Variants of a minibinder against a Flavobacteriales bacilliredoxin

The target was a bacilliredoxin of the YphP/YqiW family, from Flavobacteriales.

Target sequence: MYPEDLVMPMKHELTDKGFQDLTSAEAVNQAIKKEGTTLLMINSVCGCAAGAARPGAVFSLTGDKKPDHLVTVFAGYDKEAVDEARKFLAPFPPSSPCIALFKDGELVHMLERHHIEGNPAGAIAANLQGAYQEYC

Starting binder: DEYYYYNRDFIRFMHEFFKEYPDEVREILKEFGLENSSILNILEKNVGKSSEELFMTEEAREYAAQRYDLWLKLDILDRLEERIERLEFKKRQ

The predicted pose of the binder on its target:
Amino acid sequence: MYPEDLVMPMKHELTDKGFQDLTSAEAVNQAIKKEGTTLLMINSVCGCAAGAARPGAVFSLTGDKKPDHLVTVFAGYDKEAVDEARKFLAPFPPSSPCIALFKDGELVHMLERHHIEGNPAGAIAANLQGAYQEYC
Amino acid sequence: DEYYYYNRDFIRFMHEFFKEYPDEVREILKEFGLENSSILNILEKNVGKSSEELFMTEEAREYAAQRYDLWLKLDILDRLEERIERLEFKKRQ
């Protein structure tokens, strides 16, 4: 398990901006099944999470359309929470980092690692904002 | 020193993964150009040891003392975690 001193600042990048950090399978199940729209960030220690996924997800919230609920789980750290989140992304294989939008418990939009890697935070934010316009 | 701390944790995590997922560890290290590196040799030689026994070896201590590229090691660990998750996902199909 990663050291807490490494992980906690990476969690704070999201929780300081309104994301709820989920650490159990039950919390994930309840959060994704909520009525309305839920944005799930599968957080990670990797460089593309630091440079693109986290800042992109945060920047996406600056517009007029936003998800109703913001949640995050930490890959390689909160394993039970991540395992539960992956079930809601089936049949897509595990990908980290990953940003997914749910509407009433159903997956409607997803950025996998290959959509994130090599792209700037602004491009990630623009992509997510397009999804918010459609579903939020 | 923060660098020595992360190298020591990195060796320990890779050792733990190597015991259970040796092929996946080998594949990830190869993808990062590390198939002929000291880290893979340390893992292969010491697979039967506990983490405590591993750090009694001179090679693991010498590795922990080296200069460190934090982002390289974090990327290796993240890719390994993803690879293992994908392996377990396929088993359930």

Every structure and binding outcome here was predicted by computer, and none was measured in an experiment.

The first design made one replacement in the binder, p.Glu82His, and predicted affinity fell sharply. Glu82, on the binder's sixth helix, had rested against target Ser95, hydrogen-bonded to the backbone of Ser96 and formed a salt bridge with Arg113. The variant could not be placed reliably on the target, but histidine, being mostly neutral, probably could not stand in for that carboxylate. The starting binder remained the working design.

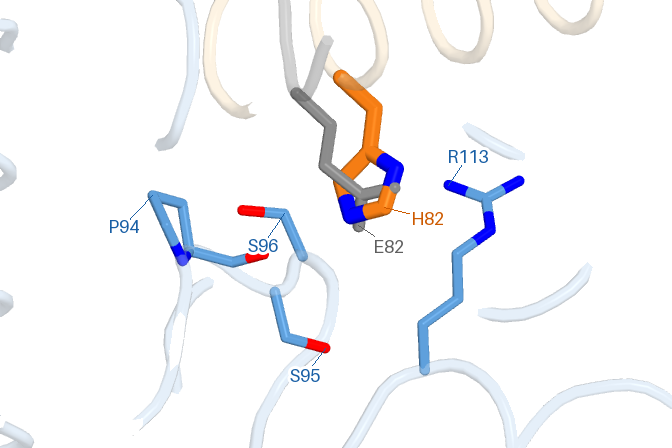
Binder p.Glu82His, with the old side chain in gray, the new one in orange, and target Pro94, Ser95, Ser96 and Arg113 in blue. Throughout, dashed lines are the polar contacts of just the one model drawn; only those that persist from model to model count as bonds in the text.

Next came p.Phe13Tyr with p.Arg79Glu, and a large fall in predicted affinity. In the binder's first helix, Phe13 had lain against target Met1, Tyr2 and Pro3. Binder Arg79 had paired with target Glu117 while touching the like-charged Arg113. No dependable structure emerged. Reversing the charge may have set up repulsion with Glu117, though the added hydroxyl at position 13 could also have mattered.

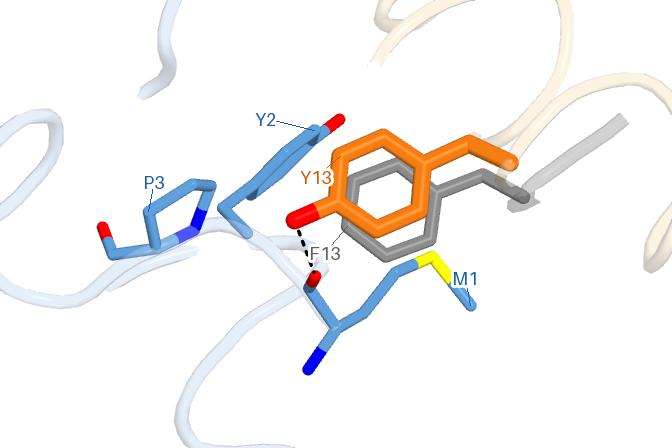
Binder p.Phe13Tyr beside target Met1, Tyr2 and Pro3.

The third design combined p.Trp71Arg, p.Leu77Lys and p.Glu85Gln, and predicted affinity dropped steeply. Binder Trp71 had covered target Gly47 and Ala50, Leu77 had touched target Tyr2, and Glu85 had made a salt bridge with target Arg86. The new contacts were uncertain. Two hydrophobic side chains had become positive and an acid had become neutral, and any of these changes could have been costly.

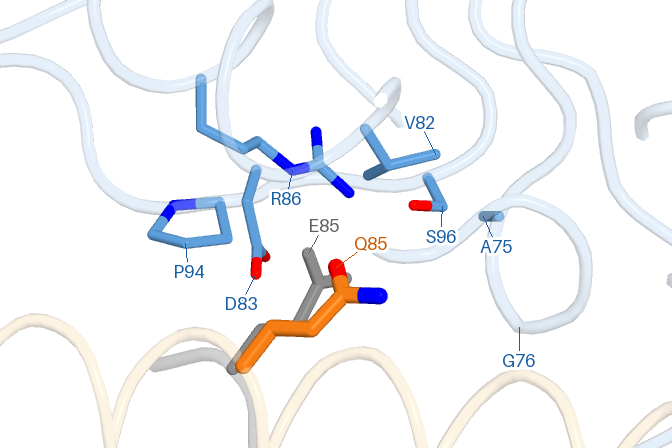
Binder p.Glu85Gln, overlaid on the earlier design's pose, near target Asp83, Arg86 and Pro94.

With p.Glu85Trp and p.Phe89Met, predicted affinity fell far below that of the working design. Binder Phe89 had lain along a target loop made of Pro91, Phe92, Pro93 and Pro94. Aromatic rings stack well on prolines, so a flexible methionine may have fitted less well, while tryptophan at 85 could not keep the salt bridge to target Arg86. The modelled complex was too uncertain to test either idea.

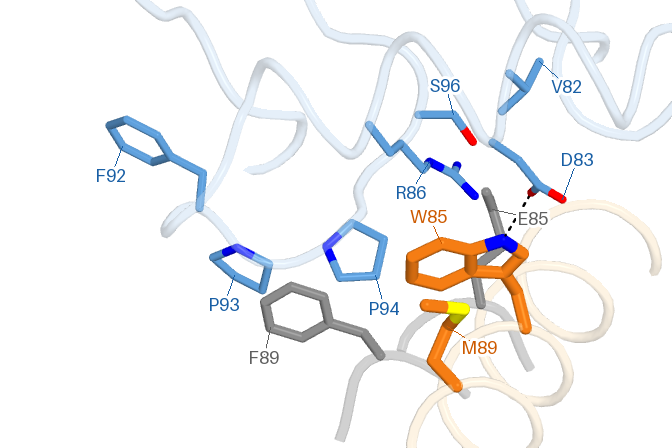
Binder p.Glu85Trp and p.Phe89Met with target Asp83, Arg86, Phe92, Pro93 and Pro94.

Pairing p.Phe13Glu with p.Arg79Gln lowered predicted affinity. The binder gave up both the ring that had met the target's first three residues and the positive charge that had paired with target Glu117. With two replacements and no trustworthy structure, the loss could not be assigned to either.

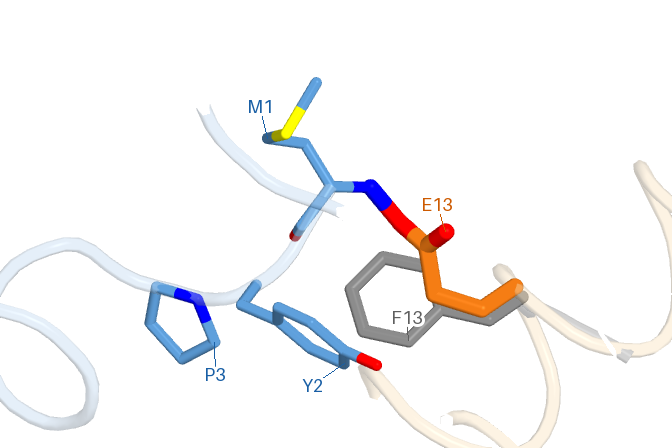
Binder p.Phe13Glu next to target Met1, Tyr2 and Pro3.

The sixth design carried p.Glu81Ser and p.Phe89Asp, and its predicted affinity fell a long way. Binder Glu81 had touched target Gly76 and formed a salt bridge with target Lys79, which a neutral serine could not do. Aspartate at 89 offered the target's proline-rich loop a small charged group in place of a broad nonpolar face. Both were plausible costs, although the binding geometry was unresolved.

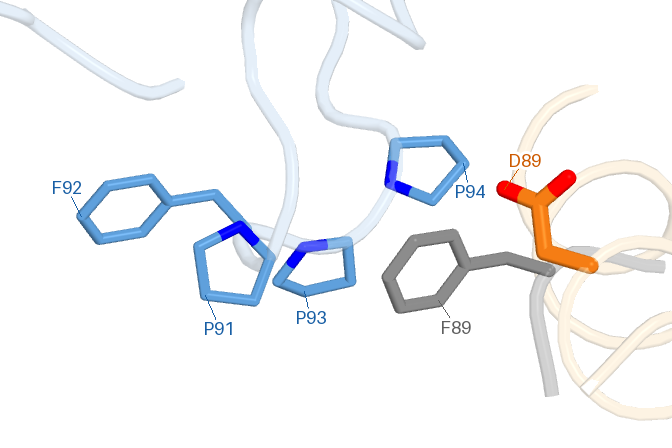
Binder p.Phe89Asp at the target loop from Pro91 to Pro94.

On its own, p.Glu82Asp brought a fall in predicted affinity. Aspartate kept the charge but was one methylene shorter. Its placement was uncertain, yet the result suggested that charge alone was not enough, and that the binder needed glutamate's reach to engage both target Arg113 and the Ser96 backbone.

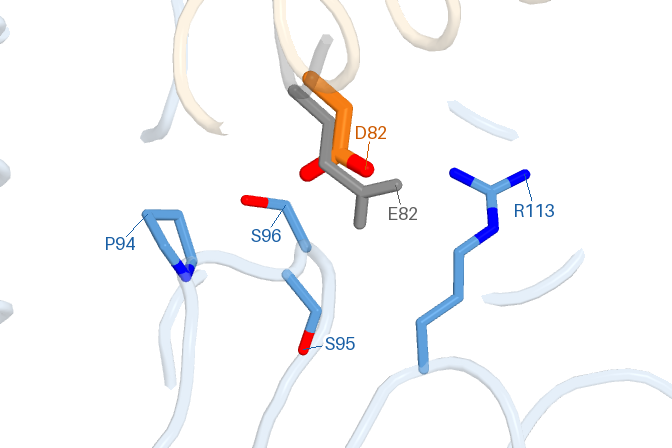
Binder p.Glu82Asp among target Pro94, Ser95, Ser96 and Arg113.

When p.Asp75His and p.Leu77Tyr were made together, predicted affinity fell heavily. Binder Asp75 had hydrogen-bonded to the backbone of target Gly47, and Leu77 had sat against target Tyr2. Both new side chains were bulkier and might have crowded this stretch of the interface, though there was no reliable structure to show it.

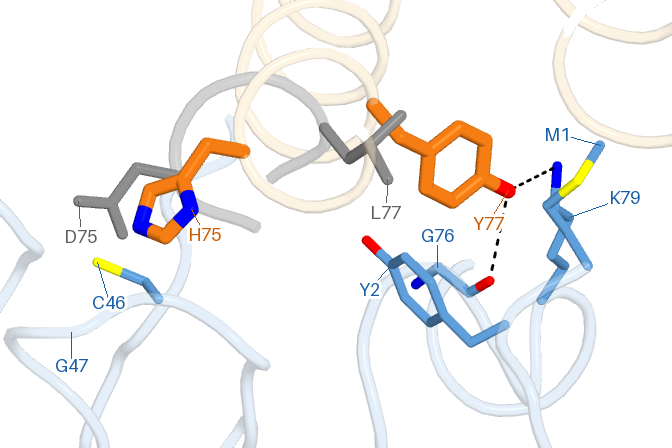
Binder p.Leu77Tyr and p.Asp75His near target Met1, Tyr2, Cys46 and Gly47.

The ninth design, p.Leu77Met with p.Arg79Glu, showed a steep fall in predicted affinity. Its contacts could not be established. Methionine kept a hydrophobic group available for target Tyr2, whereas glutamate removed the binder's partner for target Glu117. This charge reversal had now appeared in two large losses, which cast suspicion on it without isolating it.

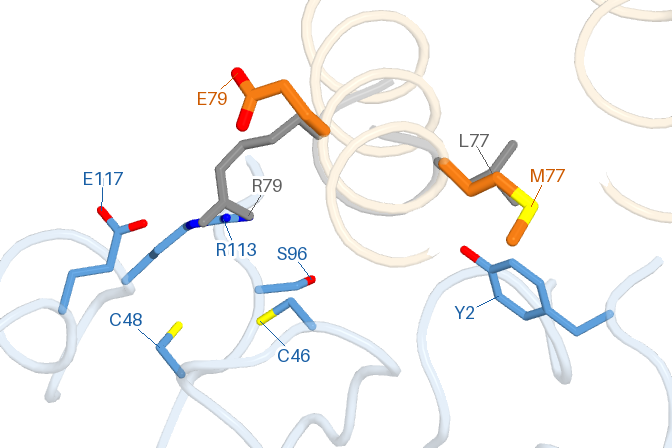
Binder p.Arg79Glu and p.Leu77Met with target Tyr2, Cys46, Arg113 and Glu117.

Three replacements followed, p.Leu74Pro, p.Glu81Ile and p.Glu82Pro, and predicted affinity fell greatly. Binder Leu74 had nestled against target Leu6 and Val45, and the two glutamates had paired with target Lys79 and Arg113. No clear binding mode was found. Proline lacks the backbone hydrogen that a helix relies on, so besides losing both acids, the sixth helix may have been distorted.

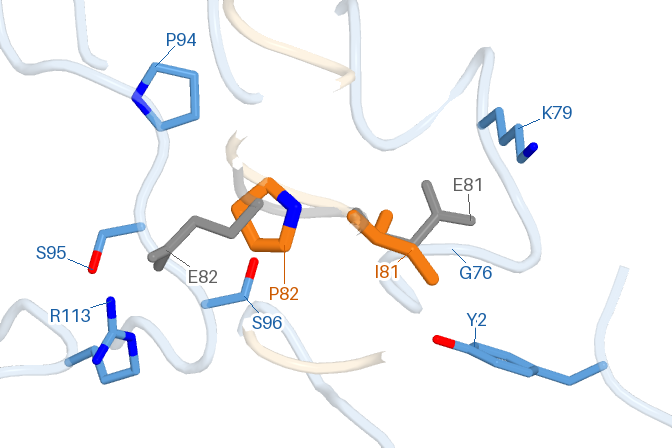
Binder p.Glu81Ile and p.Glu82Pro, superimposed on the earlier design's pose, with target Gly76, Lys79, Ser96 and Arg113.

The eleventh design, still built on the starting binder, joined p.Phe13Glu to p.Phe89Trp, and predicted affinity rose sharply. Binder Glu13 stayed against target Met1 and Tyr2, let go of Pro3 and added a hydrogen bond to the Tyr2 backbone. Trp89 lay on target Pro93 and Pro94, a narrower stretch than phenylalanine had covered, though its larger ring may have stacked better. Elsewhere, binder Tyr3 gained contacts with target Pro9 and Met10 and a hydrogen bond to the target's own Glu13.

Neither replacement could take sole credit. Glutamate at binder position 13 had earlier accompanied a fall, alongside p.Arg79Gln, so the accompanying replacement evidently mattered. This pair was carried forward in the new working design.

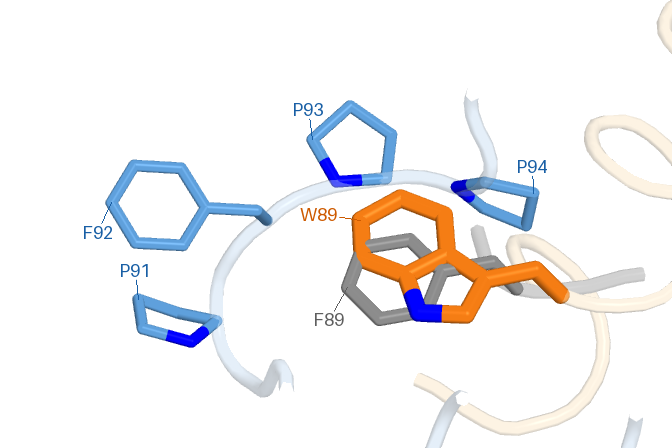
Binder p.Phe89Trp beside target Pro91, Phe92, Pro93 and Pro94.

Adding p.Tyr4Trp, p.Asp75Lys and p.Glu82Ser sent predicted affinity far down. Binder Tyr4 had only grazed target Asp5 and Leu6, while Asp75 had bonded to target Gly47 and Glu82 to target Ser96 and Arg113. The variant's position was uncertain. Losing Glu82 was a likely contributor, since both single replacements there had lowered predicted affinity.

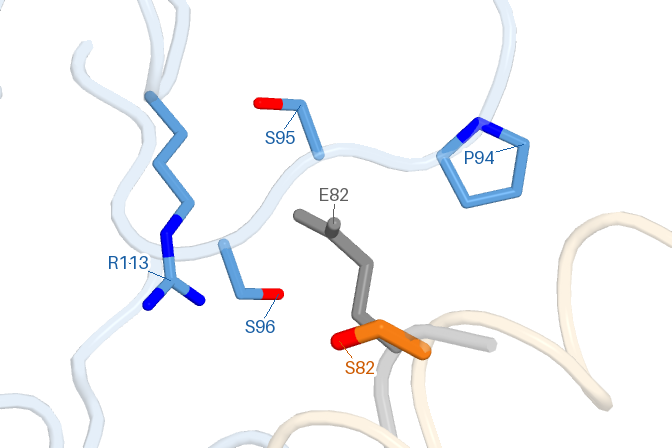
Binder p.Glu82Ser with target Pro94, Ser95, Ser96 and Arg113.

The single replacement p.Asp9Phe raised predicted affinity. Aspartate, in the binder's first helix, had reached only target Pro3, whereas phenylalanine spread across Met1, Tyr2 and Pro3. A ring probably suited these largely nonpolar side chains better than a carboxylate did. The gain came even though binder Tyr3 lost its recently acquired contacts, and Phe9 entered the working design.

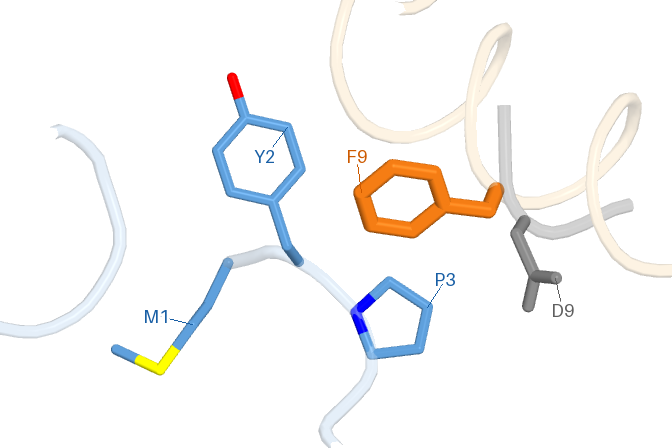
Binder p.Asp9Phe alongside target Met1, Tyr2 and Pro3.

The fourteenth design introduced p.Trp71Gln and p.Asp78Ala, and predicted affinity rose. In the working design, Trp71 had touched target Met10, Cys46, Gly47 and Ala50. Glutamine kept the Gly47 contact and made a hydrogen bond to the backbone of target Val45. Binder Asp78 had hydrogen-bonded to target Ser44 and leaned on Cys46, while alanine only brushed that loop and Tyr2. Binder Leu74 also gained contact with target Tyr2, and Glu82 pressed against target Arg113, although binder Arg86 now lay near that same positive charge.

Smaller side chains may have let the helix settle more snugly, or alanine may have avoided the cost of burying an acid. The two effects were not separated, and both replacements were kept.

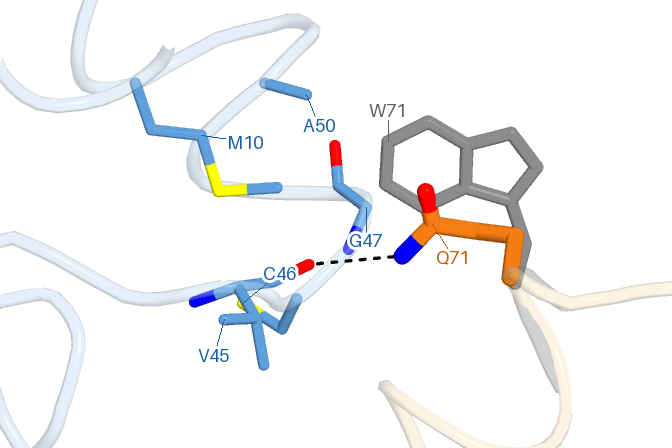
Binder p.Trp71Gln near target Met10, Val45, Cys46, Gly47 and Ala50.

Then came p.Phe55Leu, p.Arg61Lys and p.Lys73Gln, with a rise in predicted affinity. These positions, in the binder's fourth, fifth and sixth helices respectively, had no persistent contact with the target before or after. Elsewhere, binder Tyr6 lost a contact with target Pro3, and Trp89 lost one it had by then with target Phe92. The contacts did not explain the gain. All three replacements joined the working design.

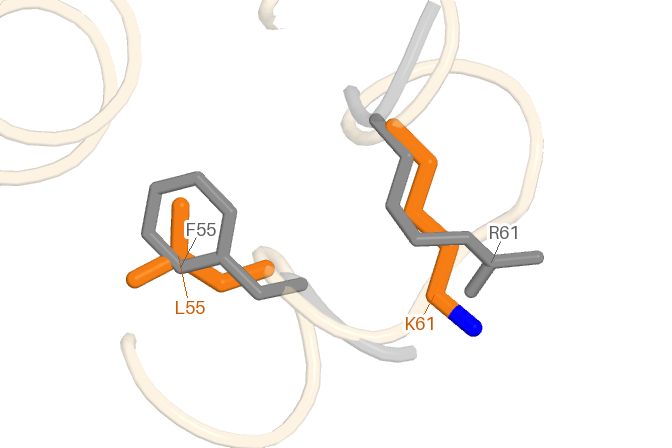
Binder p.Phe55Leu and p.Arg61Lys, with no target residue near enough to be drawn.

With p.Glu85Lys and p.Arg86Lys, predicted affinity fell steeply. Binder Glu85 had paired with target Arg86 while lying near the like-charged Asp83, and lysine made a salt bridge with Asp83 instead, still touching Pro94. The binder's own Arg86 had lain over target Pro93 and Pro94 and hydrogen-bonded to the Pro94 backbone, but Lys86 kept only the packing against Pro94. Binder Glu13 also lost a hydrogen bond to the backbone of target Met1, while Ala78 gained contact with target Cys46. The new salt bridge apparently did not make up for what was lost, and the pair was set aside.

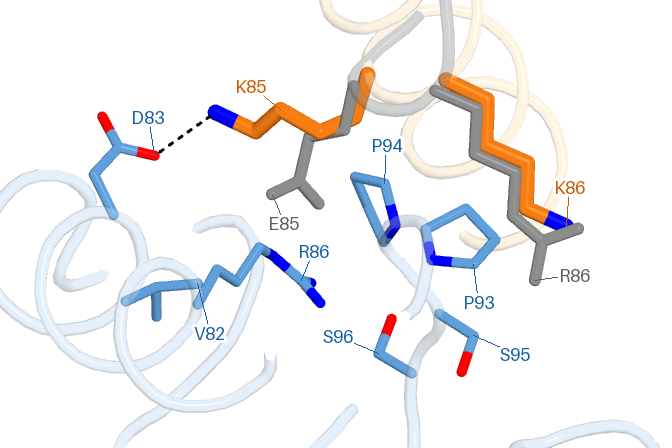
Binder p.Glu85Lys and p.Arg86Lys with target Asp83, Arg86, Pro93 and Pro94.

The replacement p.Asp75Thr left predicted affinity essentially level. Threonine made a hydrogen bond to the backbone of target Gly47, as aspartate had, and binder Ala78 picked up contact with target Cys46. This suggested that a small hydrogen-bonding group mattered more here than a negative charge. The working design kept Asp75.

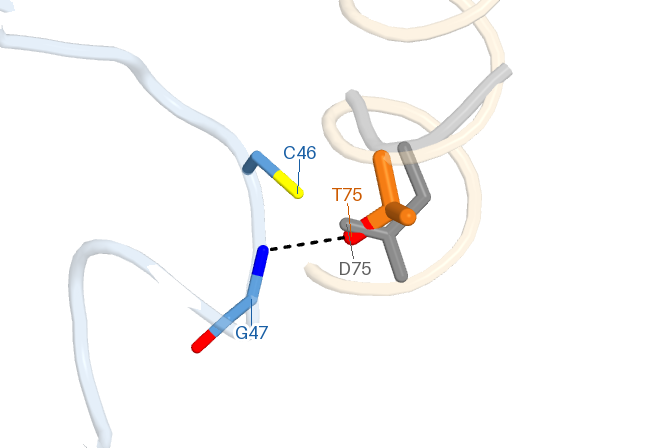
Binder p.Asp75Thr beside target Cys46 and Gly47.

The best design overall was therefore the fifteenth, with a confidently modelled interface and a predicted affinity far above that of the start. It carried p.Asp9Phe, p.Phe13Glu, p.Phe55Leu, p.Arg61Lys, p.Trp71Gln, p.Lys73Gln, p.Asp78Ala and p.Phe89Trp.

Its sequence was: DEYYYYNRFFIREMHEFFKEYPDEVREILKEFGLENSSILNILEKNVGKSSEELLMTEEAKEYAAQRYDLQLQLDILARLEERIERLEWKKRQ

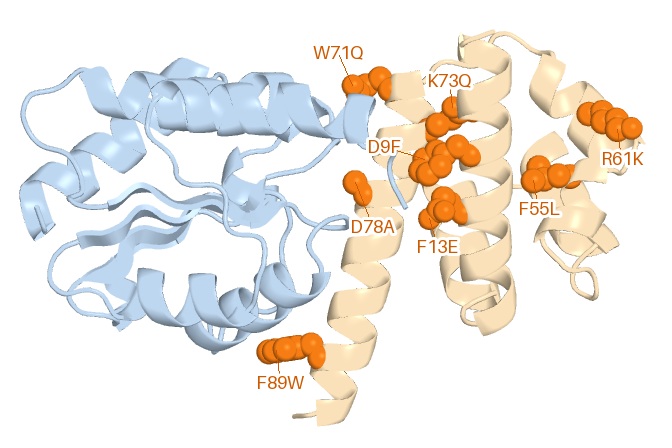
The whole final complex, with the target in pale blue, the binder in pale orange and the side chains that differ from the start as orange spheres.

Taken together, the predictions favored a binder that held the target's N-terminus with its first helix and ran its sixth helix along the neighbouring loops. At the target's first three residues, they favored an aromatic ring at binder position 9, supported by Tyr5, Leu74 and Leu77, with hydrogen bonds from Glu13 and Glu81. At the target loop around Val45, they favored binder Gln71 and Ala78 as a pair, with a small hydrogen-bonding residue, aspartate or threonine, at 75. Further along, they favored a full-length glutamate at binder position 82 for target Ser96 and Arg113, and the best design retained Arg79 and Glu85 for their salt bridges. Over target Pro93 and Pro94, it placed binder Arg86 and a large aromatic side chain at 89.

The clearest thing to avoid was shortening or replacing binder Glu82. On the weaker evidence of combined replacements, the predictions also disfavored prolines in the sixth helix, an acid at 79, bulky residues at 75, nonaromatic residues at 89, and lysines at 85 and 86.